# Nanobody variants against an XRE family transcriptional regulator

The target was an XRE family transcriptional regulator from Enterobacterales, possibly a single domain of the protein. The site was a largely helical surface that combined nonpolar side chains with polar and charged ones.

Target sequence: MTGYELRLWRKGMNWSSDRAAEELGVSLRTWKVYEKSEKVSRVVELATVTLSIAAAVPSFGHRKTTKEKIITMIQTLTGAAGLIGRR

Starting nanobody (VHH): DVQLVESGGGLVQAGGSLRLSCAASGFSDGFPAMYWGRQAPGKGREWVSGINVDSGNTAYASSVKGRFTISRDNAKNTLYLQMNNLKPEDTALYYCARGPTFFPLAAYWGQGTQVTVSS

All structures and effects on binding described here were computed, so they are plausible estimates rather than measurements. Each mutant was made from, and compared with, the best design up to that point, called the working design. Numbering is sequential along each chain and follows no antibody scheme.

## F102->N

The CDR3 edit F102->N was predicted to be damaging. Neither the starting nanobody nor the mutant could be placed reliably on the target, so contacts offered no explanation.

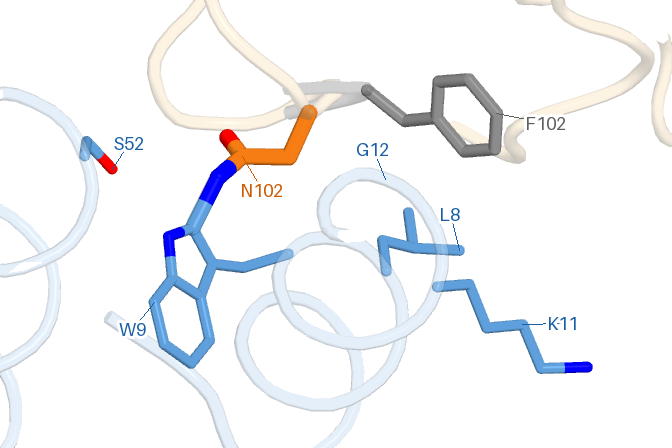
F102->N near target L8, W9, K11 and G12, with the old side chain in gray, the new one in orange and target residues in blue. Only one of the repeated predictions is pictured each time, with dashes for its possible hydrogen bonds; the text counts only contacts that most of the models share.

## F102->Q and P104->W

Combining F102->Q with P104->W in CDR3 was predicted to be damaging. The binding mode remained uncertain, and the effects of the two edits could not be separated.

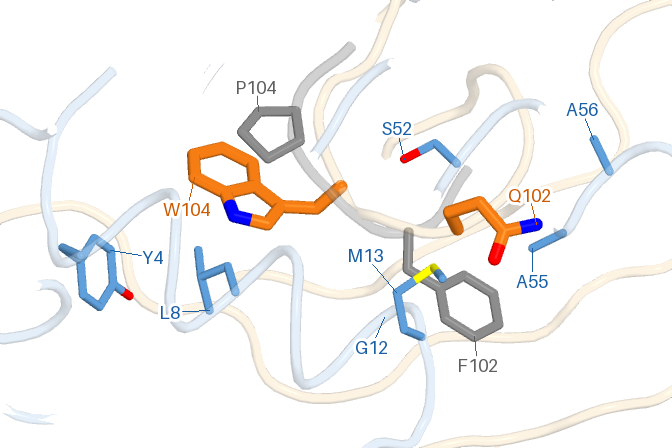
F102->Q and P104->W near target Y4, L8, G12 and M13, with the old binder laid onto the new pose.

## F102->Q

Alone, F102->Q was also damaging in the prediction, again without a dependable pose. Both amides had fared worse than phenylalanine, hinting that the position favored a nonpolar ring. The start remained the working design.

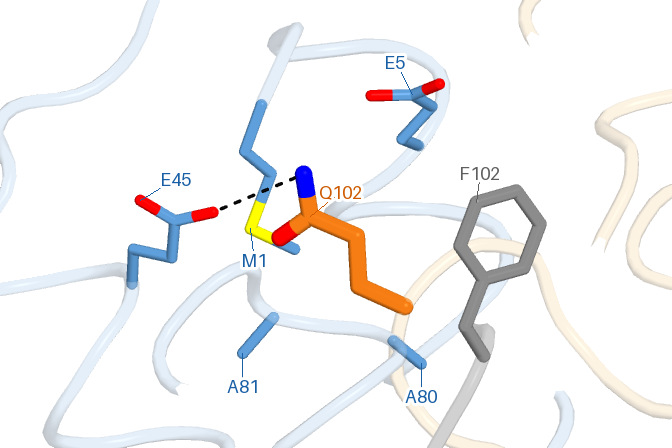
F102->Q near target M1, E5, E45 and A80, with the old binder superimposed on the new pose.

## S55->Q and F103->Y

S55->Q in CDR2, together with F103->Y in CDR3, was predicted to be advantageous, and both edits were carried forward. The nanobody now adopted a well-defined pose. Its Q55 lay against target N14 and hydrogen-bonded to it, while its Y103 contacted target E5 and L8 and hydrogen-bonded to E5. Glutamine reaches farther than serine, and tyrosine adds a hydroxyl suited to a carboxylate, so either edit could have contributed.

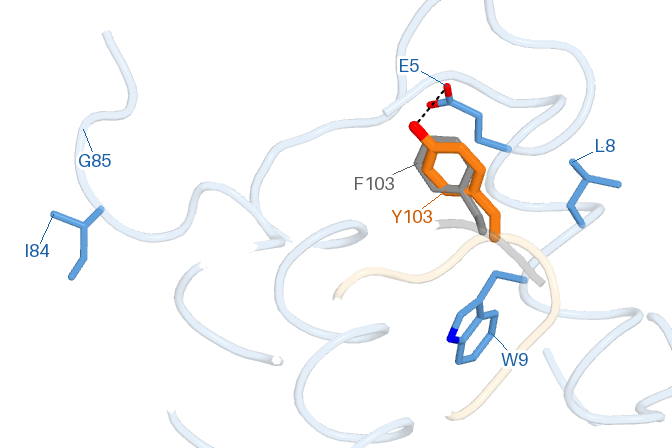
F103->Y with target E5, L8 and W9.

## P100->L and A106->Y

The CDR3 pair P100->L and A106->Y was predicted to be damaging. Leucine kept proline's contacts with target S52 and L77 and added A56. Binder A106 had only grazed target T76, whereas tyrosine met target W9 and L77 and hydrogen-bonded to T48. However, the pose shifted, and binder T101 lost its hydrogen bond to the backbone of target W9. The added bulk may have been hard to accommodate.

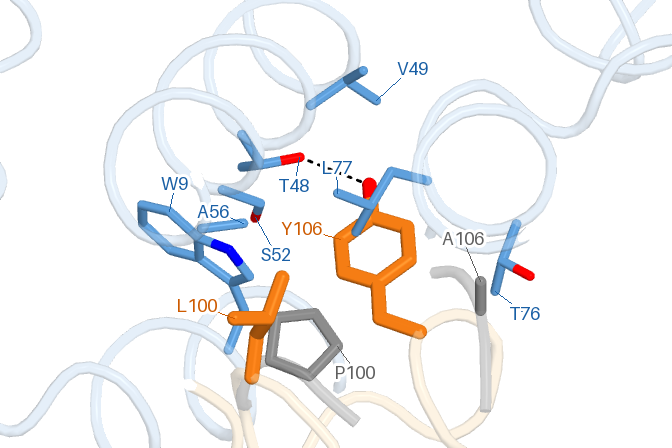
A106->Y and P100->L among target W9, T48, S52, A56 and L77.

## P100->A

P100->A was predicted to be tolerated, with essentially no change, and was not retained. Proline had rested on target S52 and L77, while alanine only brushed L77. Those contacts apparently mattered little in this background.

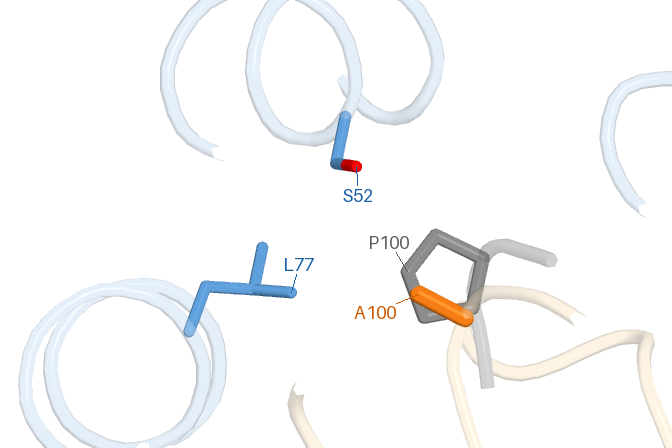
P100->A beside target S52 and L77.

## F102->H

For F102->H, the predicted effect was strongly damaging. In the working design, the phenyl ring covered target L8, K11 and G12, but with histidine no reliable pose remained. A leucine, the aliphatic stem of a lysine and an exposed glycine offer a largely nonpolar surface, which probably suited the smaller, more polar imidazole poorly.

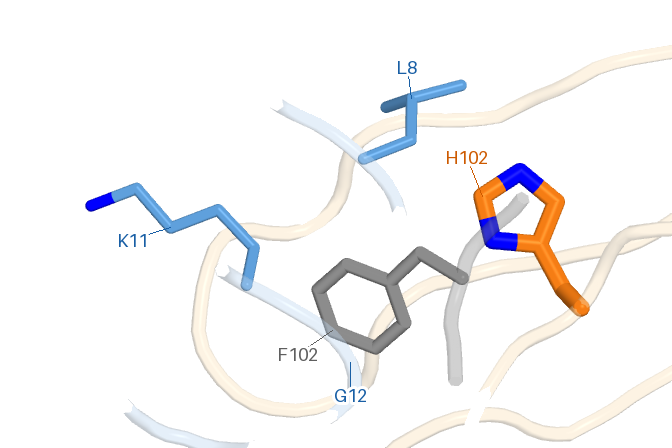
F102->H with target L8, K11 and G12.

## N57->Q

Lengthening a CDR2 side chain through N57->Q was predicted to be damaging. Asparagine had hydrogen-bonded to the backbone of target K11 and leaned on N14, whereas the mutant's placement was uncertain. Since the amide was conserved, its reach seemed to matter.

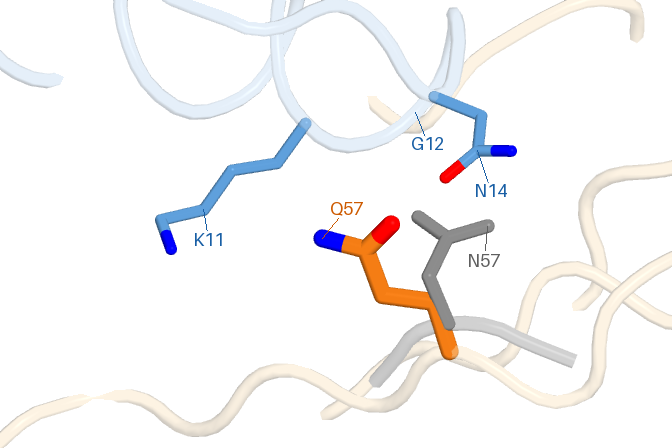
N57->Q near target K11, G12 and N14.

## F102->R

F102->R was predicted to be severely damaging. Packing against target L8, K11 and G12 again gave way to an ill-defined complex. A flexible, charged side chain was presumably a poor substitute for a flat hydrophobic ring, particularly beside a lysine.

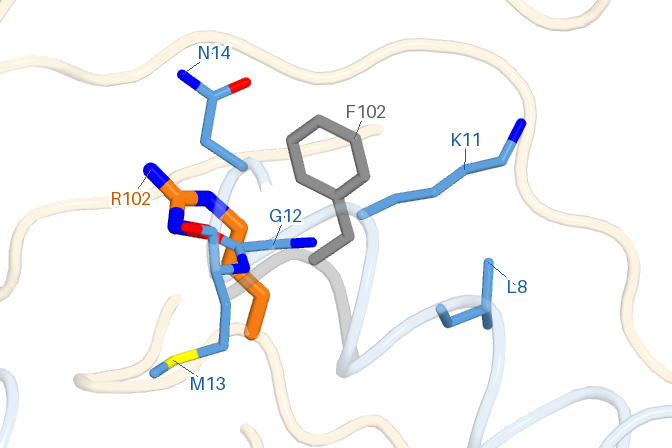
F102->R with target L8, K11, G12, M13 and N14.

## G30->L and L105->I

The mutant carrying G30->L in CDR1 and L105->I in CDR3 was predicted to be highly advantageous and became the working design. Glycine had scarcely reached target S59, whereas leucine nestled among target S59, F60, T65, K69, I70 and M73. At binder position 105, contact moved from target A81 to A80. Binder P100 gained contact with target M73, although binder T101 lost its hydrogen bond to the target W9 backbone. Filling the largely hydrophobic pocket was the likelier source of the gain, but neither edit was tested alone.

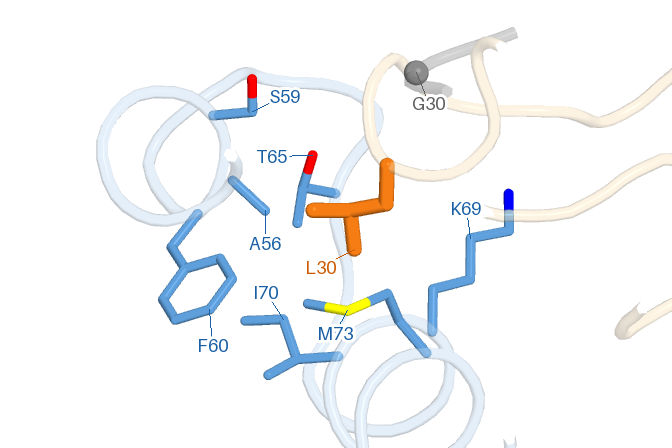
G30->L among target S59, F60, T65, K69, I70 and M73.

## F102->I and I105->Y

Together, F102->I and I105->Y were predicted to be very damaging. Isoleucine at 102 kept contact with target G12 but not L8 or K11. Tyrosine retained target A80, added L77 and hydrogen-bonded to T48. Nearby, binder P100 lost target T76, binder Y103 lost target M1, and binder P104 exchanged target E5 for M1. The outcome fitted the other replacements of F102, though the tyrosine may also have disturbed the loop.

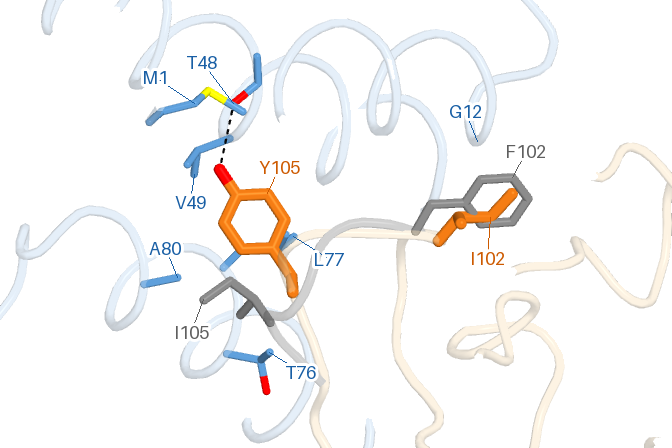
I105->Y and F102->I with target G12, T48, L77 and A80.

## F27->M and P100->L

A strongly damaging effect was predicted for F27->M in CDR1 combined with P100->L. Methionine settled against target K69, where phenylalanine had only skimmed K64 and K69. Leucine kept target M73 and L77 but traded T76 for S52. The pose moved, and binder T101 regained its bond to the target W9 backbone and touched G12. Meanwhile, binder D29, F31 and A59 lost their contacts with target H62, T72 and K11, respectively. Both mutants containing L100 had shifted, suggesting crowding there without proving it.

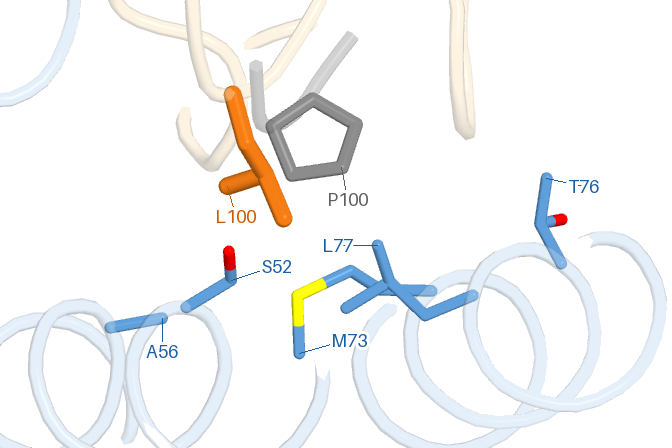
P100->L among target S52, A56, M73, T76 and L77.

## N57->Q and A107->Q

Pairing N57->Q with the CDR3 edit A107->Q was predicted to be severely damaging. Binder Q107 extended alanine's contact with target T76 to include T72 and formed a hydrogen bond to T76. Binder Q57, however, lost the bond to the target K11 backbone and barely reached K11 or N14, and binder A59 also parted from K11. Because N57->Q had been unfavorable alone, it probably accounted for some of the loss.

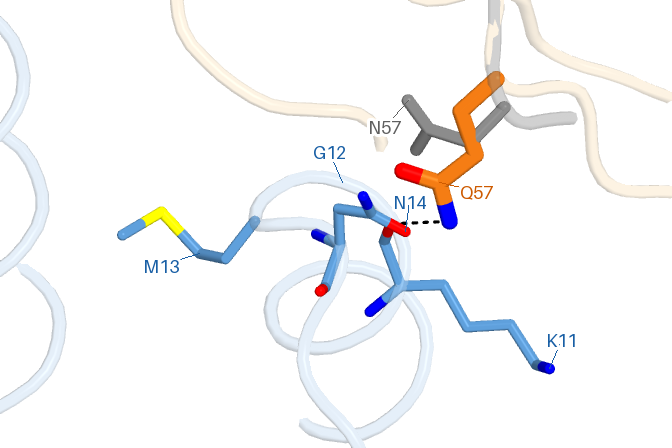
N57->Q beside target K11, G12, M13 and N14.

## P100->V

P100->V was damaging in the prediction. Valine preserved contact with target M73 and L77 but not T76. Binder F31 also lost target T72, and binder P104 lost target E5. As alanine had been tolerated earlier, the branched side chain may have been more troublesome than removal of the proline ring, although the backgrounds differed.

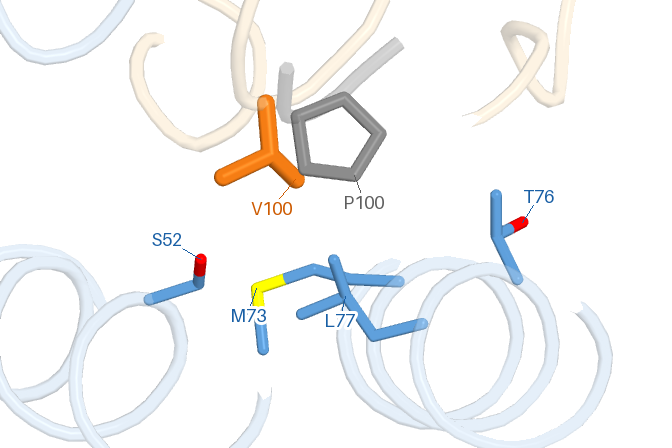
P100->V with target S52, M73, T76 and L77.

## D29->S and Y108->L

D29->S in CDR1 plus Y108->L in CDR3 was predicted to be highly damaging. Aspartate had hydrogen-bonded to target H62, while serine made only glancing contact with target S59 and T65. Tyrosine had lightly touched target K69 and T72, and leucine found no stable partner. The lost hydrogen bond was a plausible cause, but a structural role for binder Y108 could not be excluded.

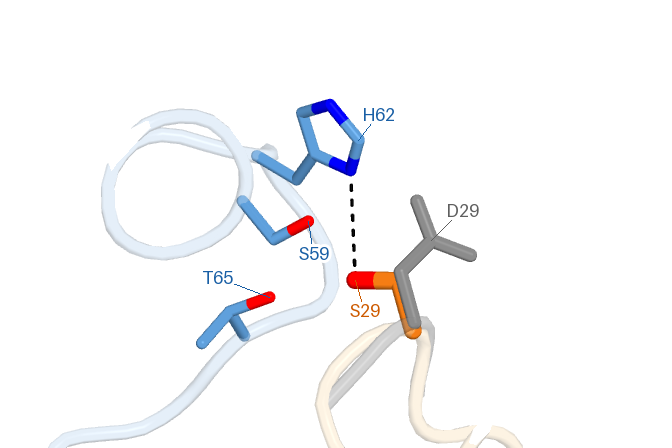
D29->S near target S59, H62 and T65.

## A59->L

The CDR2 edit A59->L was predicted to be advantageous and was kept. Both side chains rested against target K11, so no new partner explained the gain. Leucine may have covered the aliphatic part of that lysine more fully.

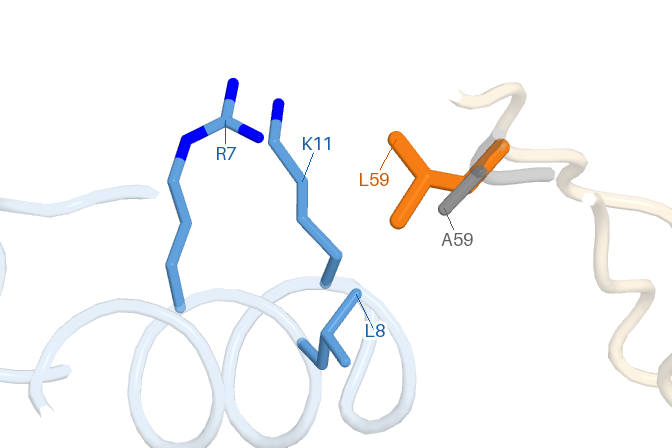
A59->L with target R7, L8 and K11.

## F31->S

In CDR1, F31->S was predicted to be strongly damaging. Phenylalanine had spanned target T72, M73 and T76, whereas serine made no persistent contact. Binder L30 also lost target S59, and binder P104 lost target E5. The ring probably both covered this helical face and steadied the wider interface.

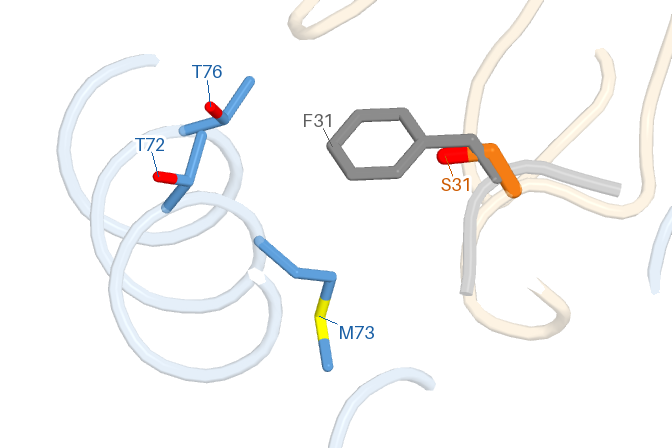
F31->S beside target T72, M73 and T76.

## S28->E and L30->T

The CDR1 edits S28->E and L30->T were jointly predicted to be very damaging. Glutamate replaced serine's contact with target K69 by a salt bridge to K64. Threonine vacated the pocket that leucine had filled and merely grazed target S59. As the pose shifted, binder F31, P100 and A106 lost target T76, M73 and L77, respectively. The salt bridge apparently could not offset the lost hydrophobic packing, though the edits were not separated.

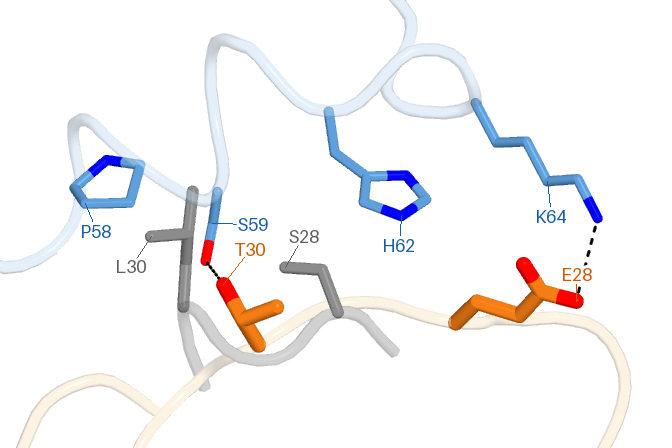
L30->T and S28->E near target P58, S59, H62 and K64, with the old binder overlaid on the new pose.

## The resulting design and the target's preferences

The best design carried G30->L, S55->Q, A59->L, F103->Y and L105->I. It ranked far above the start and had a confidently predicted interface.

Final sequence: DVQLVESGGGLVQAGGSLRLSCAASGFSDLFPAMYWGRQAPGKGREWVSGINVDQGNTLYASSVKGRFTISRDNAKNTLYLQMNNLKPEDTALYYCARGPTFYPIAAYWGQGTQVTVSS

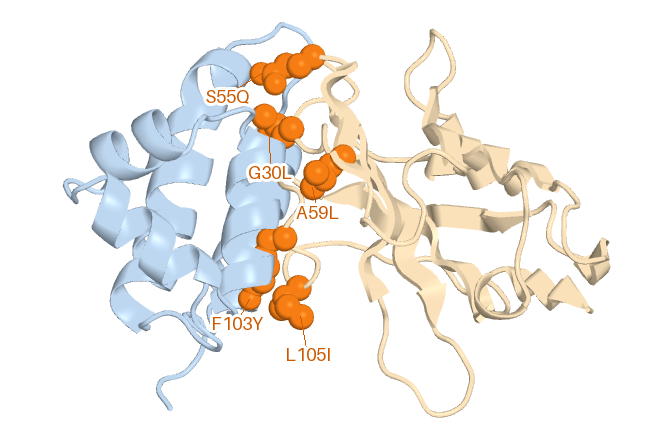
The whole final complex, with the target in pale blue, the binder in pale orange and side chains that differ from the start as orange spheres.

The predictions favored a binder that covered two largely nonpolar regions. In CDR1, this meant an aliphatic L30 in the pocket lined by target F60, I70 and M73, and an aromatic F31 across target T72, M73 and T76. On the target's N-terminal helix, it meant binder F102 over L8, K11 and G12, accompanied by binder L59 on K11 and framework W47 on L8. Compact proline suited binder position 100, beside target M73, T76 and L77.

Among polar contacts, the predictions favored the short amide of binder N57 at the target K11 backbone. Support for binder D29, Q55, Y103 and I105 came only from paired edits, and Y103 ultimately lay against target M1 and E5 without its earlier hydrogen bond.

The predictions argued against replacing binder F102, lengthening N57, placing small polar residues at 30 or 31, and introducing branched side chains at 100. New hydrogen bonds or salt bridges did not rescue mutants that gave up established packing.